Side-chain replacements in a minibinder against a HicB-like antitoxin

The target was a HicB-like antitoxin domain-containing protein from Brevundimonas.

Target sequence: MATRTYIAVVEESSQGGYGVWFPDLPGCVSAGDDLDEACTNAVEALSLHLDGMIEDGQEPPEARSMDQVDKDLDKPAGRFIYSAITAEVEDDGERVNVYLPKSLLTQIKRFGERTGIDNRSTFLRLAARQYLNFERGGETVKIKASRTMSGVRVKPKGKKAEAAS

Starting binder: MKKKRKSESSSYWEKQMRNIIEVLLPLAPAEGMPPEDEEELRRLKEKPLDDFTSQDYQLITELMFALGISSRELRKKVKEYRRRR

Here is the predicted structure of the unmutated complex.
Amino acid sequence: MATRTYIAVVEESSQGGYGVWFPDLPGCVSAGDDLDEACTNAVEALSLHLDGMIEDGQEPPEARSMDQVDKDLDKPAGRFIYSAITAEVEDDGERVNVYLPKSLLTQIKRFGERTGIDNRSTFLRLAARQYLNFERGGETVKIKASRTMSGVRVKPKGKKAEAAS
Amino acid sequence: MKKKRKSESSSYWEKQMRNIIEVLLPLAPAEGMPPEDEEELRRLKEKPLDDFTSQDYQLITELMFALGISSRELRKKVKEYRRRR
Repeated sequence: MATRTYIAVVEESSQGGYGVWFPDLPGCVSAGDDLDEACTNAVEALSLHLDGMIEDGQEPPEARSMDQVDKDLDKPAGRFIYSAITAEVEDDGERVNVYLPKSLLTQIKRFGERTGIDNRSTFLRLAARQYLNFERGGETVKIKASRTMSGVRVKPKGKKAEAAS
Repeated sequence: MKKKRKSESSSYWEKQMRNIIEVLLPLAPAEGMPPEDEEELRRLKEKPLDDFTSQDYQLITELMFALGISSRELRKKVKEYRRRR
């Protein structure tokens, strides 16, 4: 199991929260109502993004240091900070044969149809990761509960309303 | 001429960004995004990633925040969008 750390840009939203994007990972984005939530959501976003890249057969790019990012970044006009976000990255896989009960395979298939995880290997990889994290005890449970409870909605002050001009 | 190797990686990222914008853009009017920002977001679909500015990323994250969409939800929508091809 390897970890990868990427520099994120965390900036205040005009609507009272925070947006997060990664200069080295175009398309890896997240948001949150406050800084803690935005950064916690960014860990999940990074993990999902890296998993998706590997699933698509792409090698995650090399992460630049904060100094390198800061030197080259077209900096936001408003307030922002850098944050180092770390996620676990799966190594290259090997093809393995497994035996699973037919009823379990049916349940996995139904789960994929409901959730969009339409690859059995992807399901098994995520499930194994989850079980291994559970074996490390309550720290995993606390982390998930914190992130789950903070996934809230749109702030009422969506500004930049339609310009009359 | 073997821009293909680098072009393939670049093309992957640009396609991923385009897919994200395609999923988010139809939802923008309901959140009151100014027409000029909506048009700019539409232009990002064809913009080379090397040319993206911080403001370009801000348009995306601001919309994501306004919609209350999680990264997991966004990834799900993108996968559904890709499947239709």

Every structure and outcome here came from a computer prediction, and none from an assay.

The first variant, Y57F/Q58M/S71K, greatly underperformed the starting binder in silico and could not be placed reliably. Binder Y57 had rested against target W21, while Q58 and S71 hydrogen-bonded to the target's E11 and V29 backbone, respectively. Methionine cannot replace that polar bond, and lysine may have been too long for serine's niche.

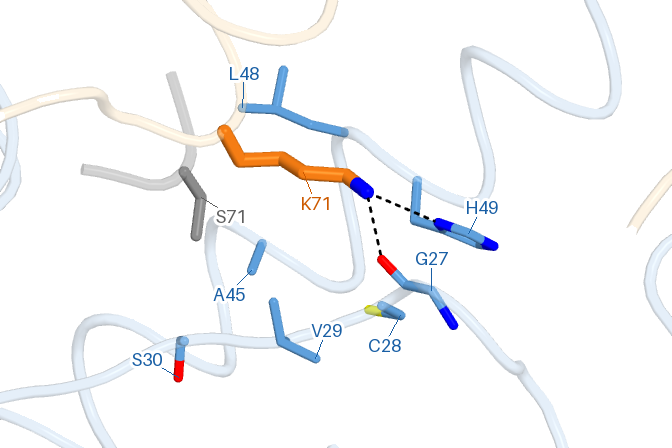
S71K near target V29, S30 and A45, with the old side chain gray, the new one orange and target residues blue. Each close-up shows one of several predicted models, with close polar atoms joined by dashes; some don't hold up in repeat predictions, and the text doesn't count them.

With Y12L/P34E/F65R/A66F, the modelled interface deteriorated sharply, leaving no dependable pose. Binder Y12 had hydrogen-bonded to target D56, which leucine's side chain cannot do, and F65 had covered target Q15, G17, A31 and G32. Binder positions 34 and 66 had contributed little contact. No single cause could be identified.

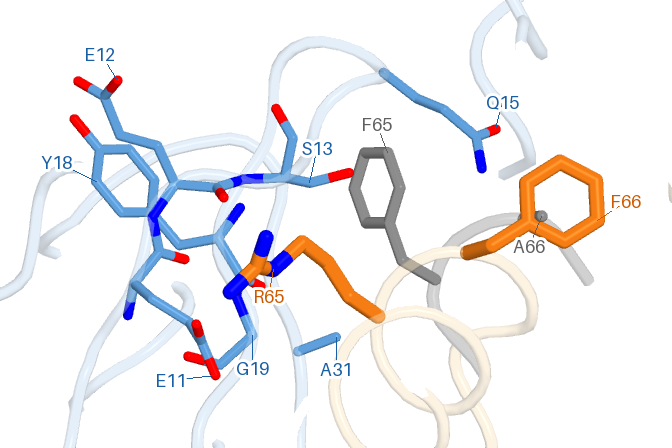
F65R and A66F, overlaid on the earlier pose, near target S13, Q15 and A31.

I60T/T61K/F65T/S71G was predicted to destabilize the complex severely, and its placement was uncertain. Binder I60 and T61 had both leaned on target V29, with T61 also meeting G19 and W21. Stripping hydrophobic bulk while putting a long, charged lysine against this nonpolar patch plausibly spoiled the fit.

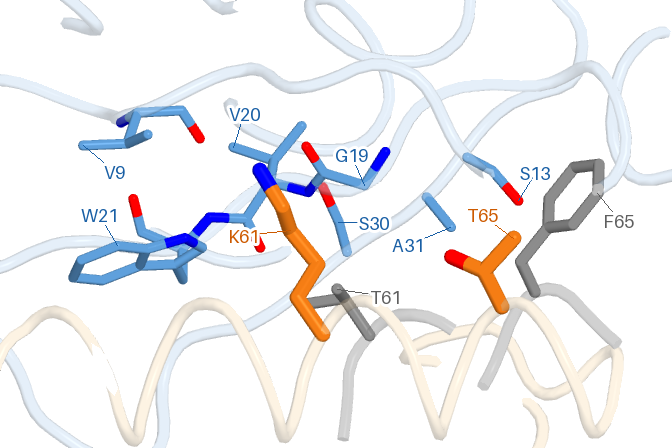
F65T and T61K, overlaid on the earlier pose, near target G19, W21 and A31.

S54H/F65N/R83H underperformed in silico, and the pose shifted. Binder H54 still hydrogen-bonded to target D74, and N65 traded phenylalanine's broad packing for bonds to the backbone of target Y18 and G32. Binder H83 lost the salt bridge to target D118. The new bonds apparently did not repay these losses.

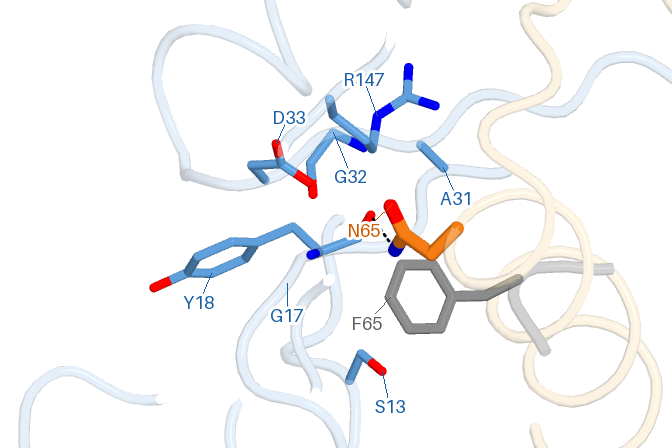
F65N among target G17, Y18, A31 and G32.

S54P was predicted to be harmless but no improvement, so it was not kept. In a shifted pose, proline gave up serine's hydrogen bonds to target D74 and K75 and nestled against those residues, W21 and P76. Compact packing seemed an even substitute here.

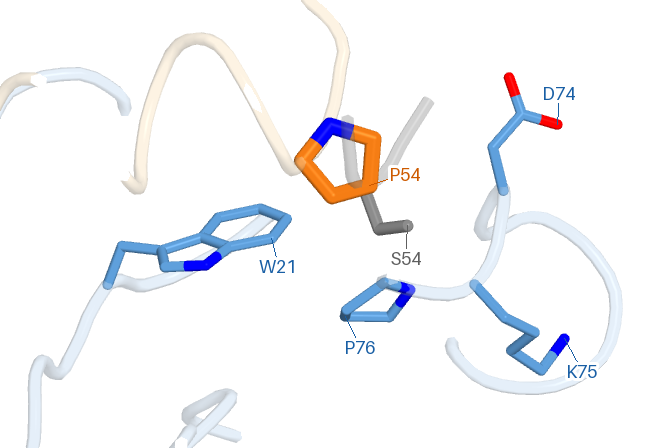
S54P beside target W21, D74, K75 and P76.

S71V made the binder less likely to bind, by the model. Valine touched target S30 and A45 but lost the hydrogen bond to the target's V29 backbone, and the pose moved. This single replacement suggested that serine's small size and hydroxyl mattered more than extra hydrophobic surface.

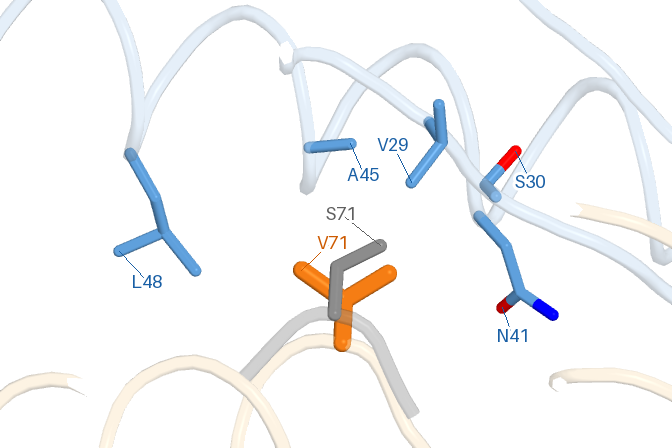
S71V near target V29, S30 and A45.

For S54L/Y57L/Q58I/I60Q, the modelled interface deteriorated badly, and no trustworthy pose emerged. These replacements in the binder's third helix removed the aromatic ring beside target W21 and the polar partner of target E11, and made a neighbor of target V29 polar. Any of these could have contributed.

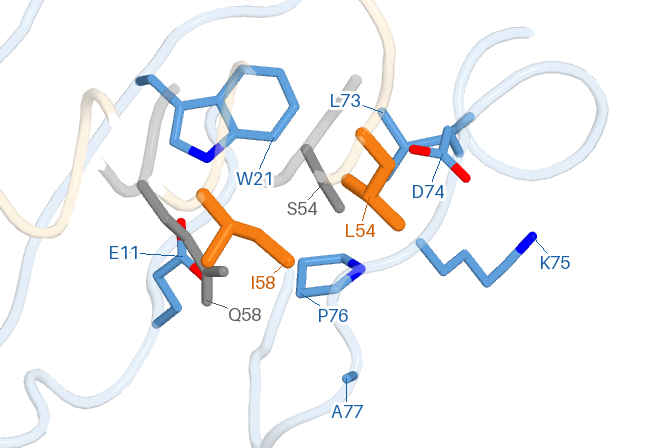
S54L and Q58I, overlaid on the earlier pose, near target E11, W21 and P76.

Y12I/T61F/K76H was predicted to be very harmful, with no reliable binding arrangement. The binder lost the hydroxyl that had reached target D56 and changed the lysine that had touched target T115. Phenylalanine may also have been too bulky where threonine had fitted against target G19, W21 and V29.

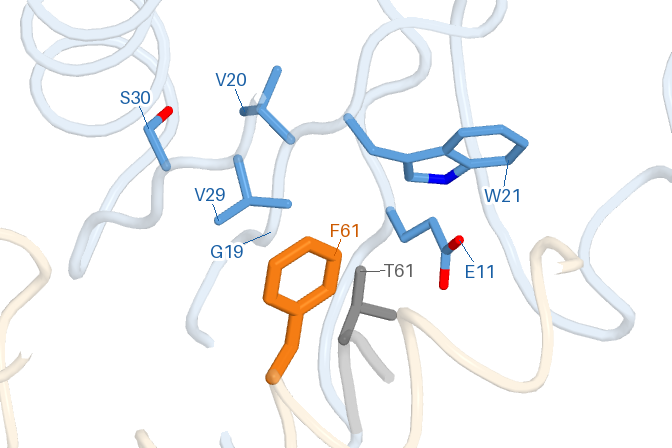
T61F near target G19, W21 and V29.

I20A/R75K/R83F fell far below the starting binder in silico and could not be positioned with confidence. Alanine shortened the side chain touching target G27, and phenylalanine removed the charge paired with target D118. Lysine kept the charge that had faced target E55, but with less reach. Their separate effects remained unknown.

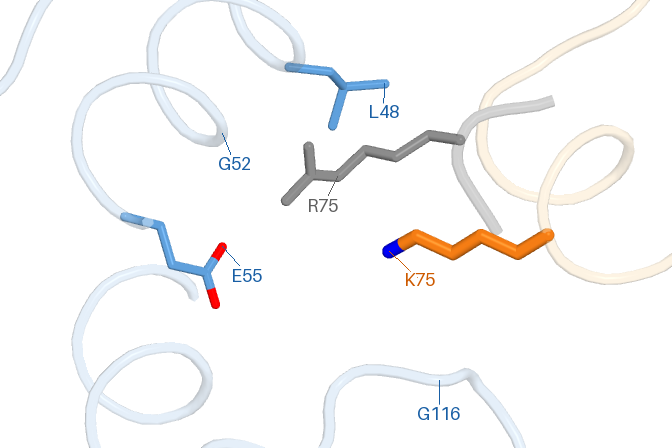
R75K, overlaid on the earlier pose, near target L48, G52 and E55.

L67N left the modelled interface about as good as before and was not retained. Although the pose shifted, neither residue at this third-helix position held a consistent contact with the target, which may explain the tolerance.

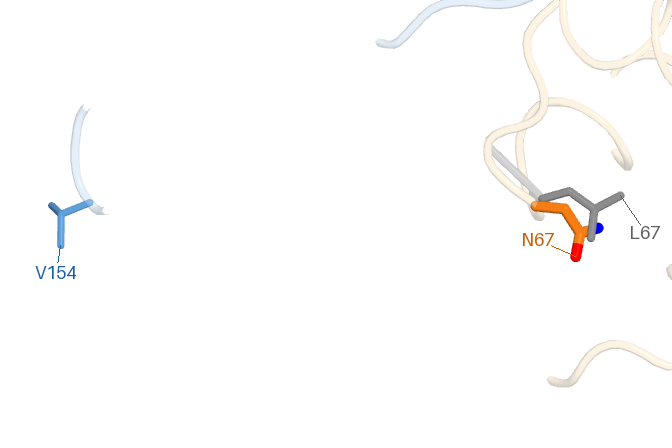
L67N with target V154.

R72L was predicted to destabilize the complex. In the binder's fourth helix, arginine had both lain against target L48 and formed a salt bridge with target E44. Leucine preserved only the packing, in a shifted pose, suggesting that the charge pair was valuable.

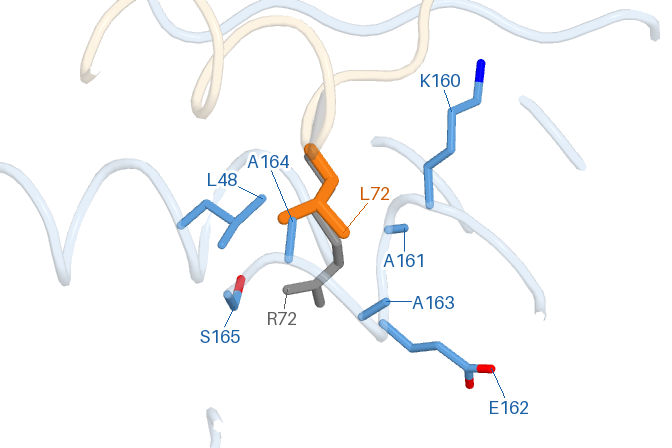
R72L near target L48, with the old binder overlaid on the new pose.

Y12W/F65N/L67I was far less likely to bind, by the model, and had no convincing pose. Tryptophan put a larger ring where tyrosine had bonded to target D56, while asparagine offered less cover for target A31 and G32. Binder position 67 had lacked steady contact, making the other two likelier causes.

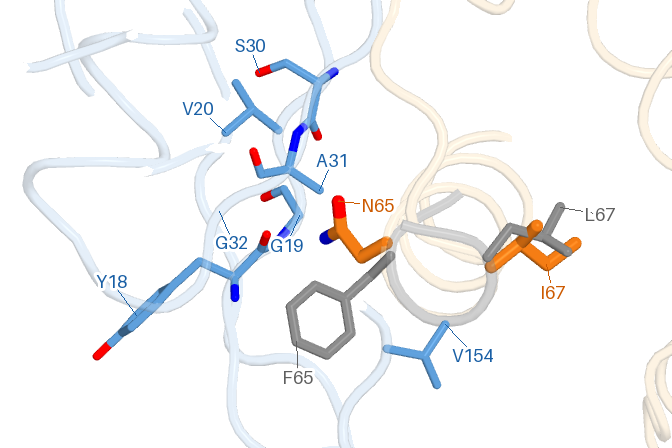
F65N and L67I, overlaid on the earlier pose, near target Y18, A31, G32 and V154.

Q16T/Q55A/Y57F/F65R outperformed the starting binder in silico and became the current lead. Binder R65 kept contact with target G17 and A31, adding a hydrogen bond to the G16 backbone and a salt bridge to D33. Binder F57 still met target W21, T16 only grazed the target, and A55 had no steady contact. The pose shifted, costing binder S54 and E62 some bonds to the target backbone. Arginine's combination of packing and charge was a plausible benefit, though it was not isolated. Both F65R and Y57F had appeared in much poorer variants, so a combination's result need not apply to each member.

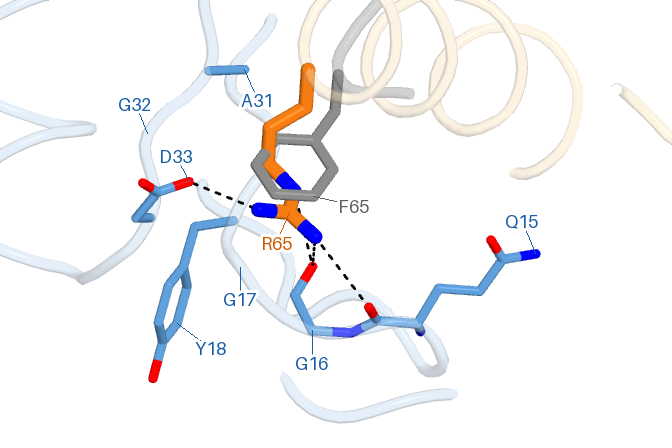
F65R among target G16, G17, A31 and D33.

M17L made no appreciable difference in silico, and the current lead stayed. Leucine sat more firmly against target P26 and G27, which methionine had only brushed, and binder S54 regained a bond to target D74. The added contacts brought no predicted benefit.

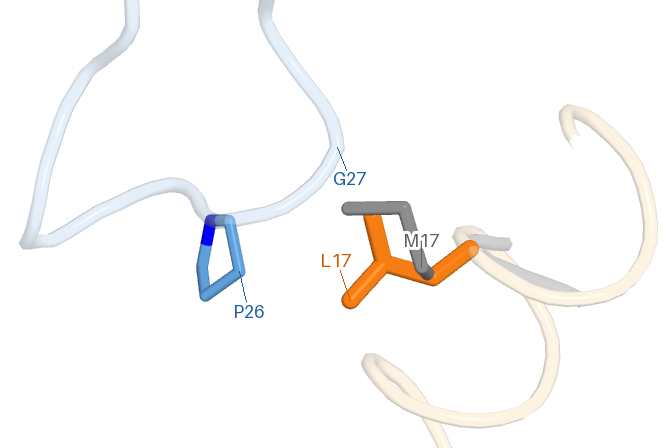
M17L beside target P26 and G27, with the old binder overlaid on the new pose.

With R75L, the modelled interface improved, and this variant became the current lead. Arginine had touched target L48 and G52 and paired with E55, whereas leucine settled against L48 and H49. Elsewhere, binder S54 gained a hydrogen bond to target D74, and binder Y12 lost its bond to target D56. A compact hydrophobic side chain apparently suited this helix face better. Unlike at binder position 72, the salt bridge was expendable.

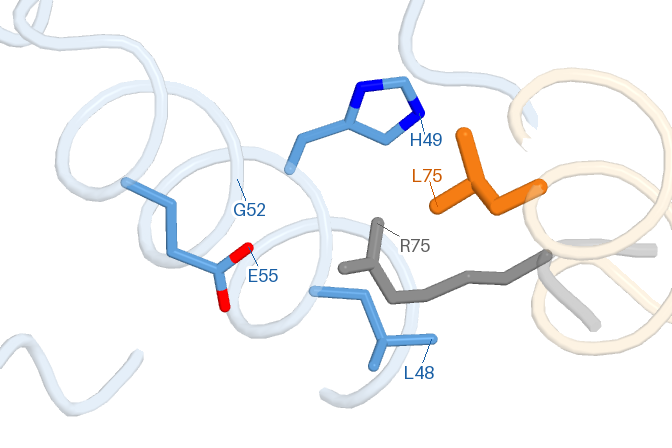
R75L facing target L48, H49, G52 and E55.

W13Q/E31K/S54P was predicted to stabilize the complex and became the current lead. In the binder's first helix, Q13 gave up tryptophan's contact with target M53 but stayed against L25 and P26, adding hydrogen bonds to H49 and the G27 backbone. Binder Y12 gained packing against target H49 and G52, P54 rested against target W21, D74 and P76, and K31 had no steady contact. Since S54P alone had been neutral earlier, glutamine's ability to satisfy polar groups was the likeliest explanation, though unproven.

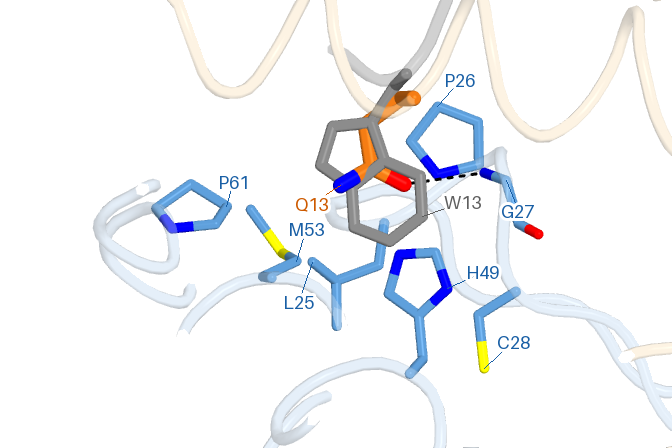
W13Q among target L25, P26, G27 and H49.

S9R/T16Q/P54F/R72K greatly underperformed the current lead in silico and was discarded. Binder F54 reached a wider patch, including target V9, L73 and F80, but the pose shifted and binder Q13 lost both hydrogen bonds. Binder K72 touched target E44 without forming the salt bridge, while R9 and Q16 made little or no contact. The bulky ring may have displaced the binder, though the lost charge pair could also have mattered.

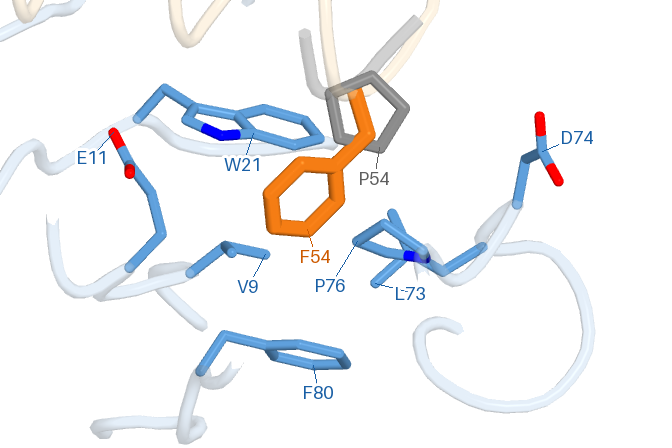
P54F among target V9, W21, L73, P76 and F80.

The best design overall carried W13Q/Q16T/E31K/S54P/Q55A/Y57F/F65R/R75L. It far outperformed the starting binder in silico, and its interface was predicted with confidence.

Final binder: MKKKRKSESSSYQEKTMRNIIEVLLPLAPAKGMPPEDEEELRRLKEKPLDDFTPADFQLITELMRALGISSRELLKKVKEYRRRR

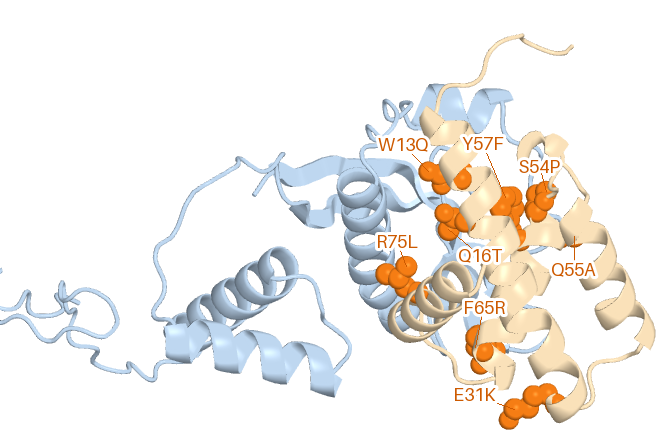
The final complex, with the target pale blue, the binder pale orange and side chains that differ from the start as orange spheres.

The predictions favored a binder with nonpolar packing against target W21, V29 and L48, surrounded by well-placed polar bonds. Single replacements gave the clearest guidance: serine at binder position 71 for the target's V29 backbone, arginine at 72 for target E44, and leucine at 75 against target L48.

Less directly, they favored a compact residue at binder position 54, an aromatic ring at 57, and threonine at 61 with methionine at 64 over the target's W21 and V29 patch. Binder Y12 covered the target helix around H49 and G52. Polar support came from Q13 for target G27 and H49, Q58 for the target's E11 and E12 backbone, E62 for target S13, R65 for target D33 and R82 for target D56.

The predictions argued against putting valine at binder position 71 or removing the charge at 72. More tentatively, they disfavored bulky residues at 54 and 61 and replacing Y12. Extra contacts alone did not ensure better predicted binding.